# Fitting a nanobody to an acidic helical surface

How does a binder grip a surface crowded with negative charge? This site on an LTXXQ motif family protein from Flavobacteriaceae is mostly helical, with many glutamates interspersed among lysines, neutral polar residues and a few hydrophobic side chains. Covering it means displacing water from groups that may then need other partners.

Target sequence: MKKIVLTLMLFSFALGFSQDDEGTYSKILDKQIEALQLSGDKKDAFVEISEKYFEKIKATRESEVSRMSKFKELKAIQDSKNKEMEALLTESEFETYKELQKENREMMKDRYKQQKKS

Starting nanobody: EVQLVESGGGVVQPGGSLRLSCVASRITDPPYVKAWYRQTPGNQRDWLATITGEGKENYADSVKGRFTVSRDNAKNTVYLQMNSLRPEDTALYYCRDYFFDYWGQGTLVTVSS

All structures here are modelled, and effects on binding are predicted by scoring those models, with nothing measured. Residues are numbered sequentially along each chain, without an antibody numbering scheme. Substitutions always belong to the binder, and target residues are identified as such. Each round modifies the baseline, the best design so far.

## Round 1

In CDR2, T50 grazes target A35, while E54 forms a salt bridge with target K102 but lies against the like-charged target E99. What does T50S/E54D do?

The variant is about level by the score, so the baseline stays. Neither smaller residue keeps a steady contact, although Y32 gains a hydrogen bond to target E106. Losing an attraction and a repulsion together may roughly cancel out.

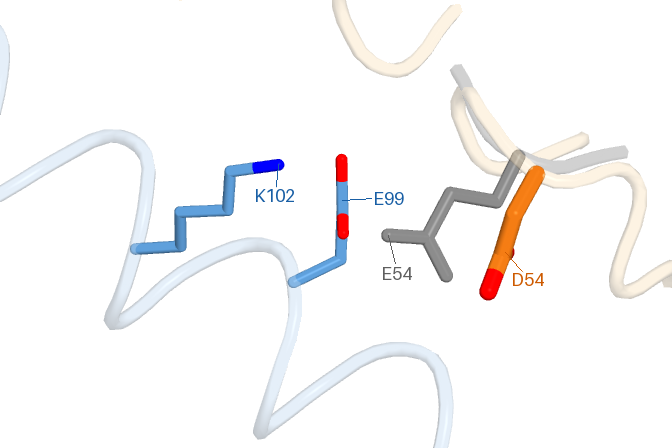
E54D, with the old side chain gray, the new one orange, and target E99 and K102 blue. Each close-up shows one of several predicted models, with close polar atoms joined by dashes; a bond that most other predictions lack is treated as absent in the text.

## Round 2

G53 in CDR2 brushes target E99, and N58 hydrogen-bonds to target S92 and T96. How does G53M/N58F fare?

It is far inferior by the score, and no reliable pose emerges. Methionine may crowd a turn suited to glycine, and phenylalanine cannot make side-chain hydrogen bonds. Either could be responsible.

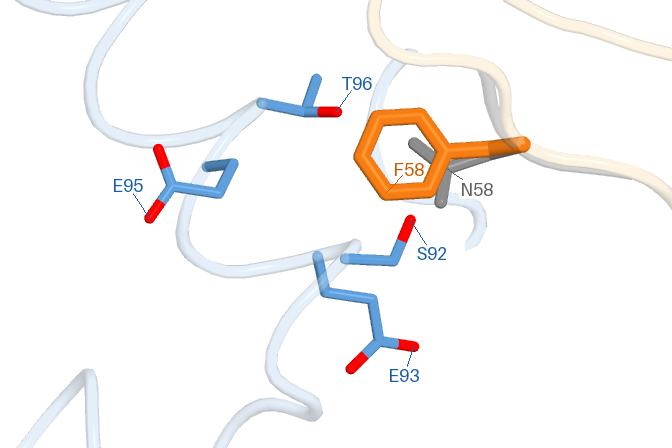
N58F laid onto the baseline pose, near target S92, E93, E95 and T96.

## Round 3

Y32 in CDR1 rests on target E103, and T52 in CDR2 on target T96 and E99. What follows from Y32L/T52S?

By the score, the pair is far inferior. The model cannot place the binder confidently, so new contacts are unknown. Losing a flat ring at 32 or threonine's methyl group at 52 could loosen the fit against the helix.

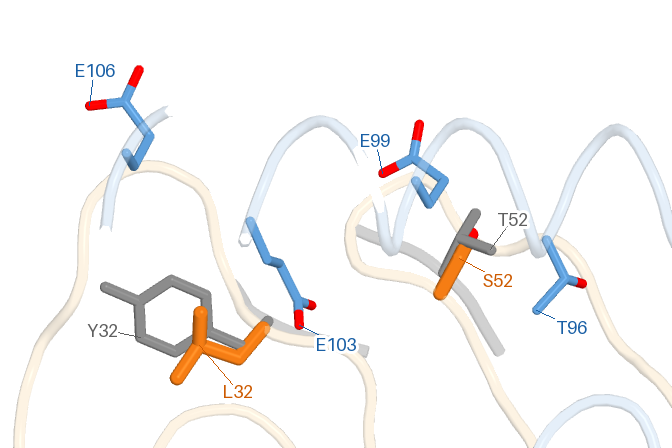
Y32L/T52S beside target T96, E99, E103 and E106.

## Round 4

K56 in CDR2 lies against target S92 and E95, along the helix from where T52 meets target T96 and E99. What is the effect of T52I/K56R?

The result is far inferior by the score, with an uncertain binding geometry. Arginine preserves the positive charge, whereas isoleucine trades a hydroxyl for hydrocarbon near glutamates. That makes T52I the likelier cause, though it is not isolated.

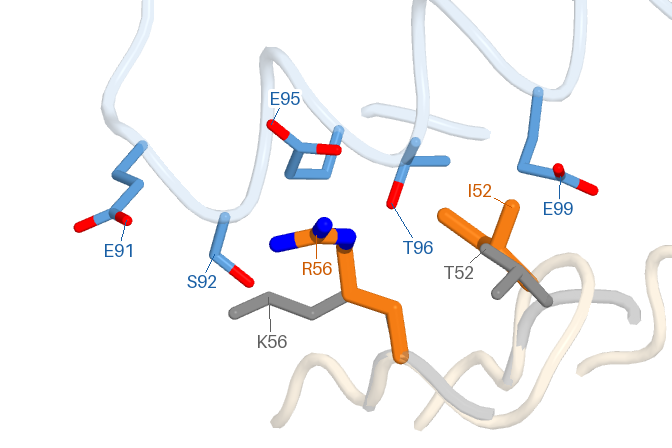
T52I/K56R laid onto the baseline pose, near target E91, S92, E95, T96 and E99.

## Round 5

P31 in CDR1 has no steady partner, while Y98 in CDR3 leans on target A35. How does P31N/Y98F compare?

It is inferior by the score and lacks a dependable pose. Proline may shape the loop without touching the target, or the tyrosine hydroxyl may suit these partly polar surroundings.

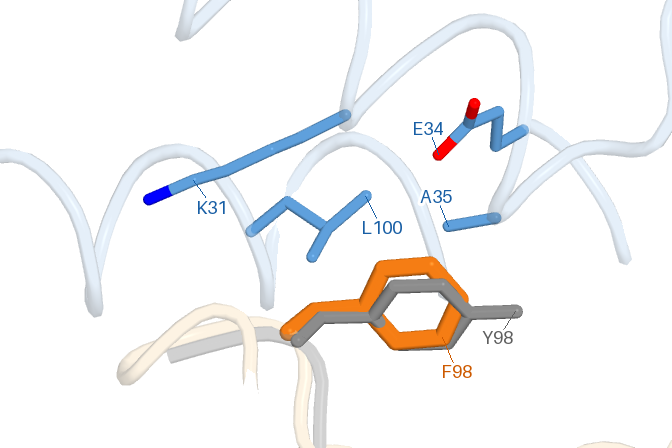
Y98F among target K31, E34, A35 and L100.

## Round 6

E57 in CDR2 has a backbone hydrogen bond with target S92, and F99 in CDR3 covers target E103 and M107. What happens with E57Y/F99M?

The two designs are comparable by the score, and the baseline is retained. Y57 only skims target S92, while M99 keeps both of phenylalanine's partners and adds target E106. Position 99 apparently does not require an aromatic ring.

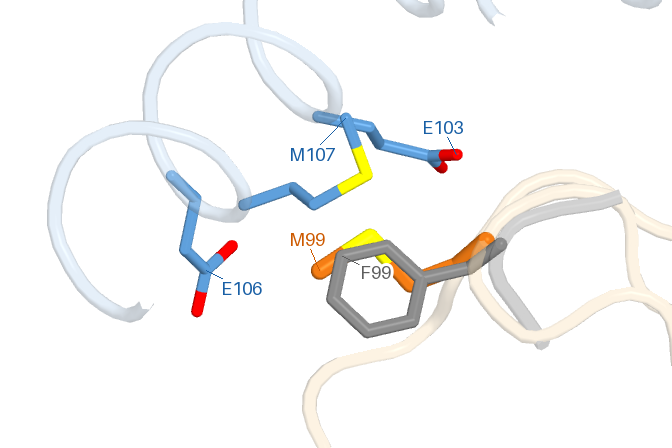
F99M beside target E103, E106 and M107.

## Round 7

Y32 still contacts target E103, and T52 still contacts target T96 and E99. Where does Y32H/T52I land?

It is far inferior by the score, with no trustworthy placement. Both pairs containing T52I fare badly, suggesting that this spot resists a larger, wholly nonpolar side chain. Histidine's own effect cannot be separated here.

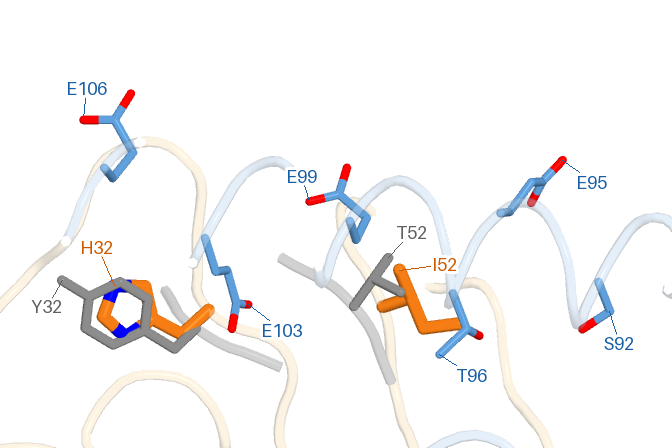
Y32H/T52I near target E95, T96, E99, E103 and E106.

## Round 8

V33 in CDR1 sits against target L100 and E103, with a backbone hydrogen bond to the latter, and Y98 touches target A35. What does V33A/Y98Q bring?

The score marks it as far inferior, and its pose is unresolved. Both substitutions remove nonpolar surface, which plausibly leaves the small hydrophobic patch around target A35 and L100 poorly covered.

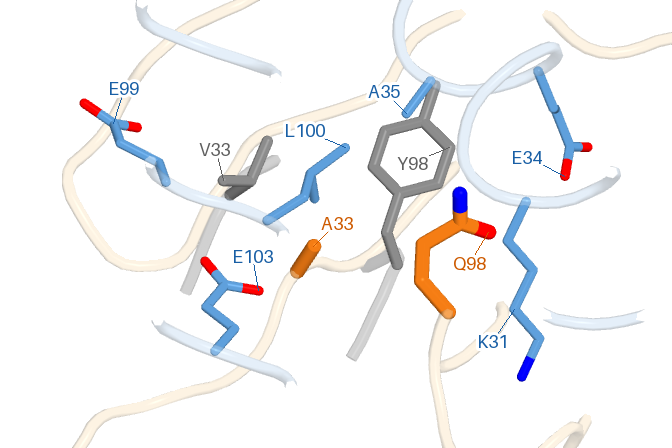
V33A/Y98Q near target K31, E34, A35, L100 and E103.

## Round 9

E54 lies between an attractive target K102 and a repulsive target E99, while N58 hydrogen-bonds to target S92 and T96. How does E54K/N58W perform?

It is superior by the score and becomes the baseline. W58 spreads over target L36, S92 and E93 while keeping a hydrogen bond to target T96. K54 gives up the salt bridge but makes a backbone hydrogen bond with target E99.

Tryptophan offers both a broad ring and a hydrogen-bond donor, and lysine removes a pairing of like charges. Either or both may explain the predicted gain in binding.

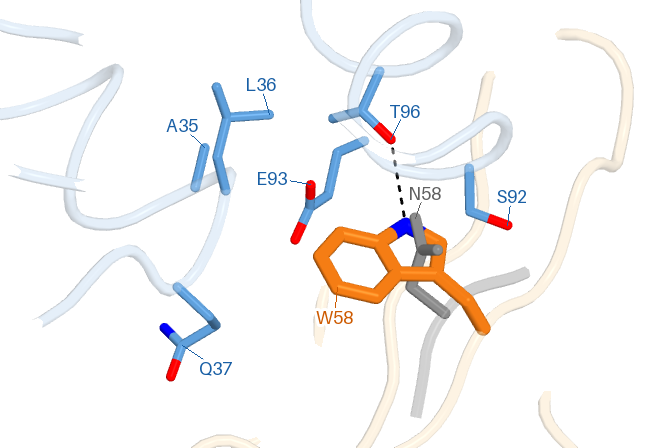
N58W among target L36, Q37, S92, E93 and T96.

## Round 10

V33 now rests on target T96 and L100 and retains its backbone bond to target E103. F99 touches target E103, N104 and M107. What comes of V33I/F99L?

These conservative substitutions prove far inferior by the score, leaving no credible pose. Isoleucine's extra carbon may overfill a snug site, although leucine's shape at 99 could also matter.

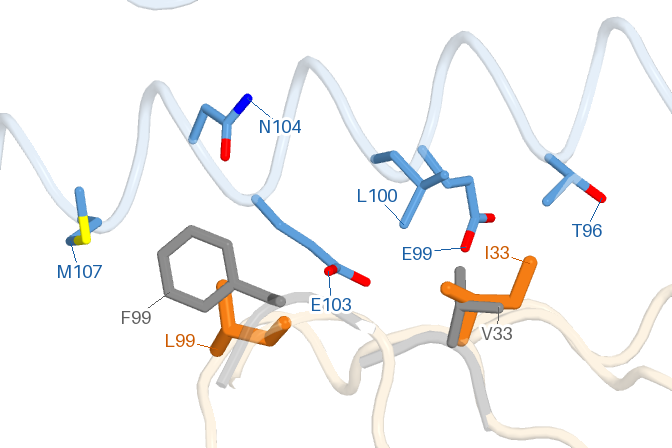
V33I/F99L laid onto the baseline pose, near target T96, L100, E103, N104 and M107.

## Round 11

E57 now makes only glancing contact with target S92, and F99 lies across target E103, N104 and M107. How does E57A/F99V turn out?

By the score it is superior, so both substitutions carry forward. A57 still grazes target S92, V99 contacts target E103 and M107, and K56 reaches target E91. Removing an acid near an acidic surface may help. However, Y37 and K54 lose hydrogen bonds, so contacts alone do not explain the gain.

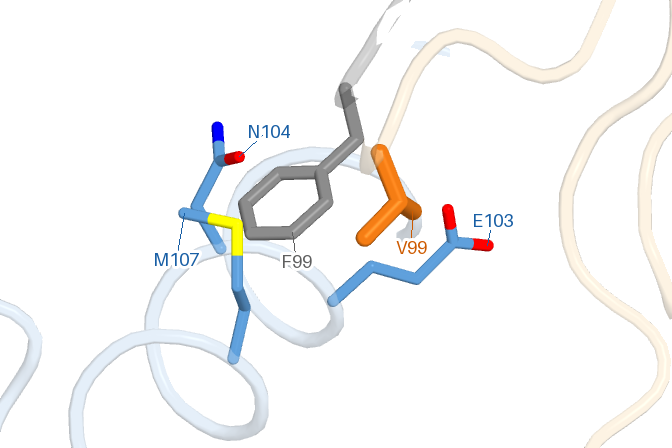
F99V beside target E103, N104 and M107.

## Round 12

P31 lightly touches target E103, and K54 now lies against target E95. What does P31G/K54P change?

The variant is far inferior by the score and cannot be positioned with confidence. Glycine adds flexibility to CDR1 while proline restricts CDR2, so either loop may lose a useful shape.

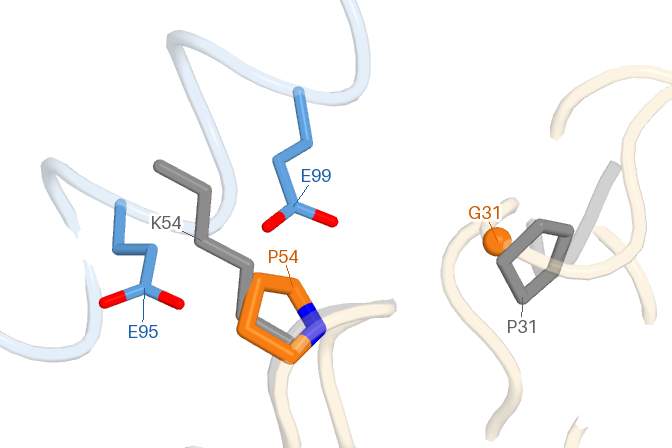
P31G/K54P laid onto the baseline pose, near target E95 and E99.

## Round 13

G53 has a backbone hydrogen bond with target E99, and D101 in CDR3 just reaches target K31. How does G53D/D101N fare?

It comes out far inferior by the score, without a settled pose. Aspartate at 53 probably brings unwelcome bulk and charge toward target E99. Neutralizing D101 may also weaken an attraction to target K31.

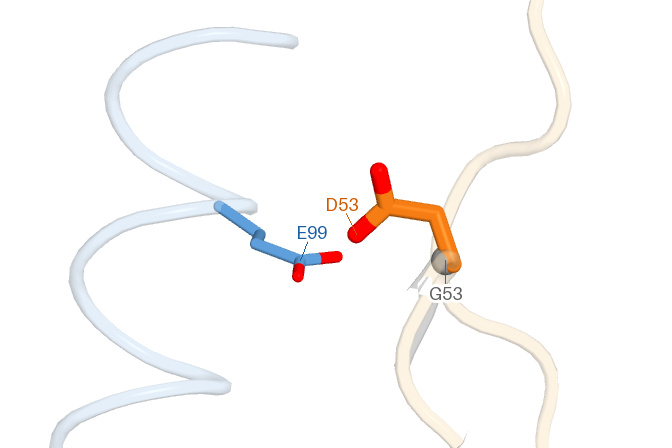
G53D laid onto the baseline pose, beside target E99.

## Round 14

Y32 leans on target E103, and F100 in CDR3 on target M107. What results from Y32H/F100Y?

The pair is superior by the score and gives the next baseline. Both new rings keep their predecessors' partners. Elsewhere, P30 meets target K102 and framework Y37 regains its hydrogen bond to target E34, although D97 approaches the like-charged target E103. The benefit may come from a small resettling of the interface, and neither substitution can claim it alone.

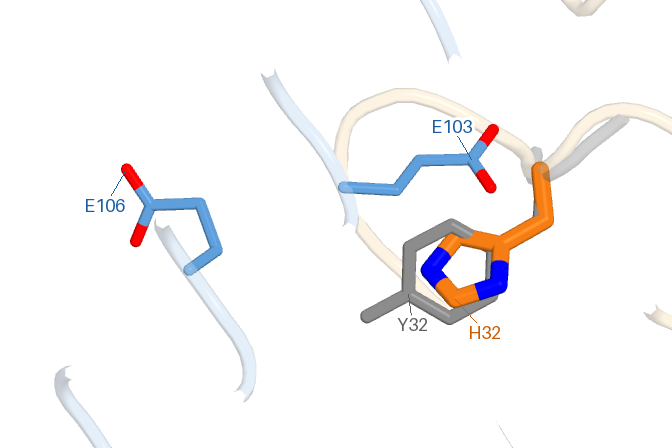
Y32H beside target E103 and E106.

## Round 15

G53 keeps its backbone bond to target E99, while V99 contacts target E103, N104 and M107. What is the effect of G53N/V99P?

This design is far inferior by the score. N53 touches target E99 without that bond. P99 keeps target E103 and gains a backbone hydrogen bond to target K31, but leaves target N104 and M107. Every replacement of G53 has accompanied a large decline, hinting that the turn needs glycine, though proline may also distort CDR3.

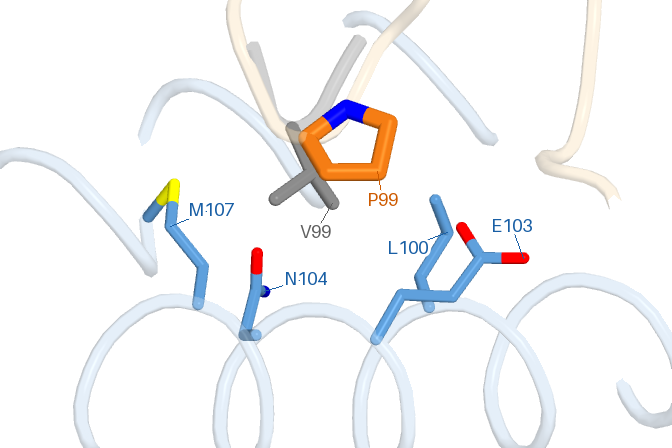
V99P near target L100, E103, N104 and M107.

## Round 16

P30 in CDR1 rests on target K102, and V99 on target E103, N104 and M107. Where does P30I/V99G land?

It is roughly equivalent by the score and is not adopted. I30 touches target K102 and E103, while G99 makes backbone hydrogen bonds to target K31 and E103. These gains may offset the loss of valine's packing and of the salt bridge from D101 to target K31.

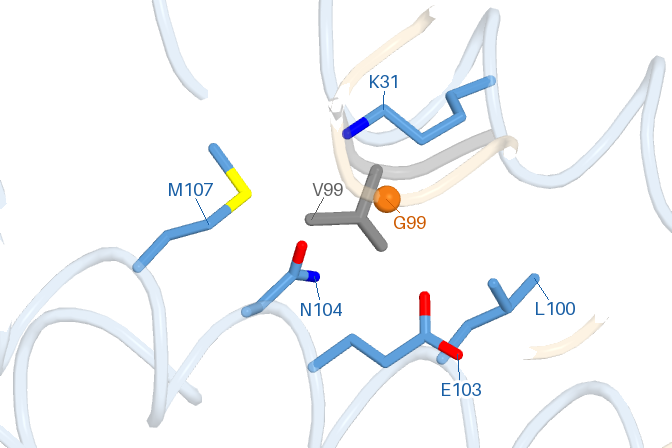
V99G near target K31, L100, E103, N104 and M107.

## Round 17

Y100 lies against target M107, and D101 forms a salt bridge with target K31. What happens with Y100W/D101N?

By the score the result is far inferior, and the model offers no reliable arrangement. Asparagine cannot sustain a salt bridge, which fits the poor showing of both D101N pairs. Tryptophan may also be too large here.

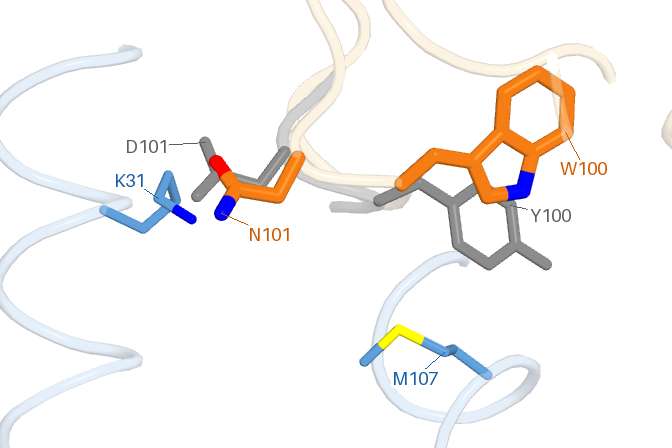
Y100W/D101N laid onto the baseline pose, near target K31 and M107.

## Round 18

W58 covers target L36, Q37, S92 and E93 and hydrogen-bonds to target T96. Y98 contacts target K31, E34, A35 and L100, with a backbone bond to the first. How does W58N/Y98F compare?

It is far inferior by the score. N58 makes only a hydrogen bond to target S92, F98 retains only target E34 and A35, and K56 loses its salt bridge to target E91. Both replaced residues span two segments of the target, and losing those links probably contributes.

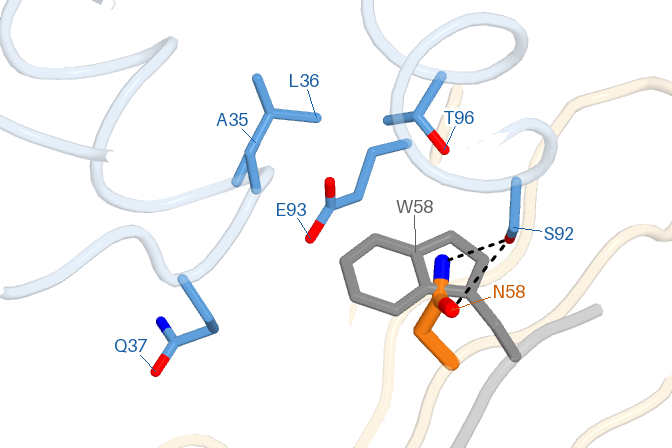
W58N among target L36, Q37, S92, E93 and T96.

## What this target wants

The best design comes from round 14. It carries Y32H/E54K/E57A/N58W/F99V/F100Y, has a confidently predicted interface, and is far superior to the start by the score.

Final sequence: EVQLVESGGGVVQPGGSLRLSCVASRITDPPHVKAWYRQTPGNQRDWLATITGKGKAWYADSVKGRFTVSRDNAKNTVYLQMNSLRPEDTALYYCRDYVYDYWGQGTLVTVSS

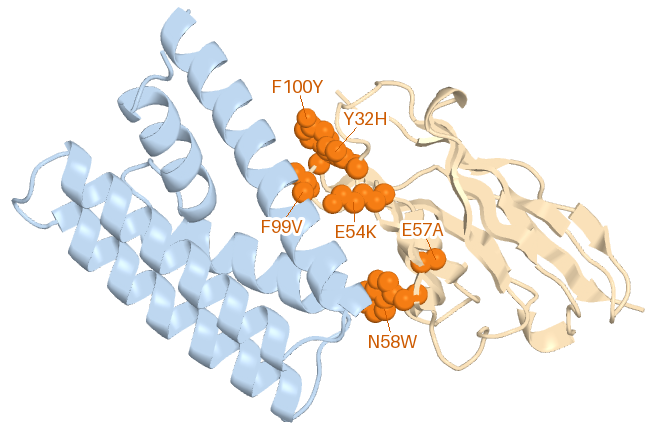
The final complex, with the target pale blue, the binder pale orange, and side chains that differ from the start as orange spheres.

The predictions favor aromatic residues with polar groups: W58 and Y98 bridging the target's two segments, H32 on target E103, and Y100 on target M107. Close to the helix bearing target T96 and E99, they favor compact residues, namely valine at 33, threonine at 52 and glycine at 53. Complementary charges complete the modelled interface, pairing K56, R96 and D101 with target E91, E34 and K31, respectively. The favored design also drops the acids at 54 and 57, while position 99 accepts several sizes.

The predictions argue against resizing V33, replacing T52 or G53, stripping the hydroxyl from Y98, neutralizing D101, removing proline at 31, or introducing it at 54 or 99. Because every substitution comes with a partner, each of these preferences remains an inference.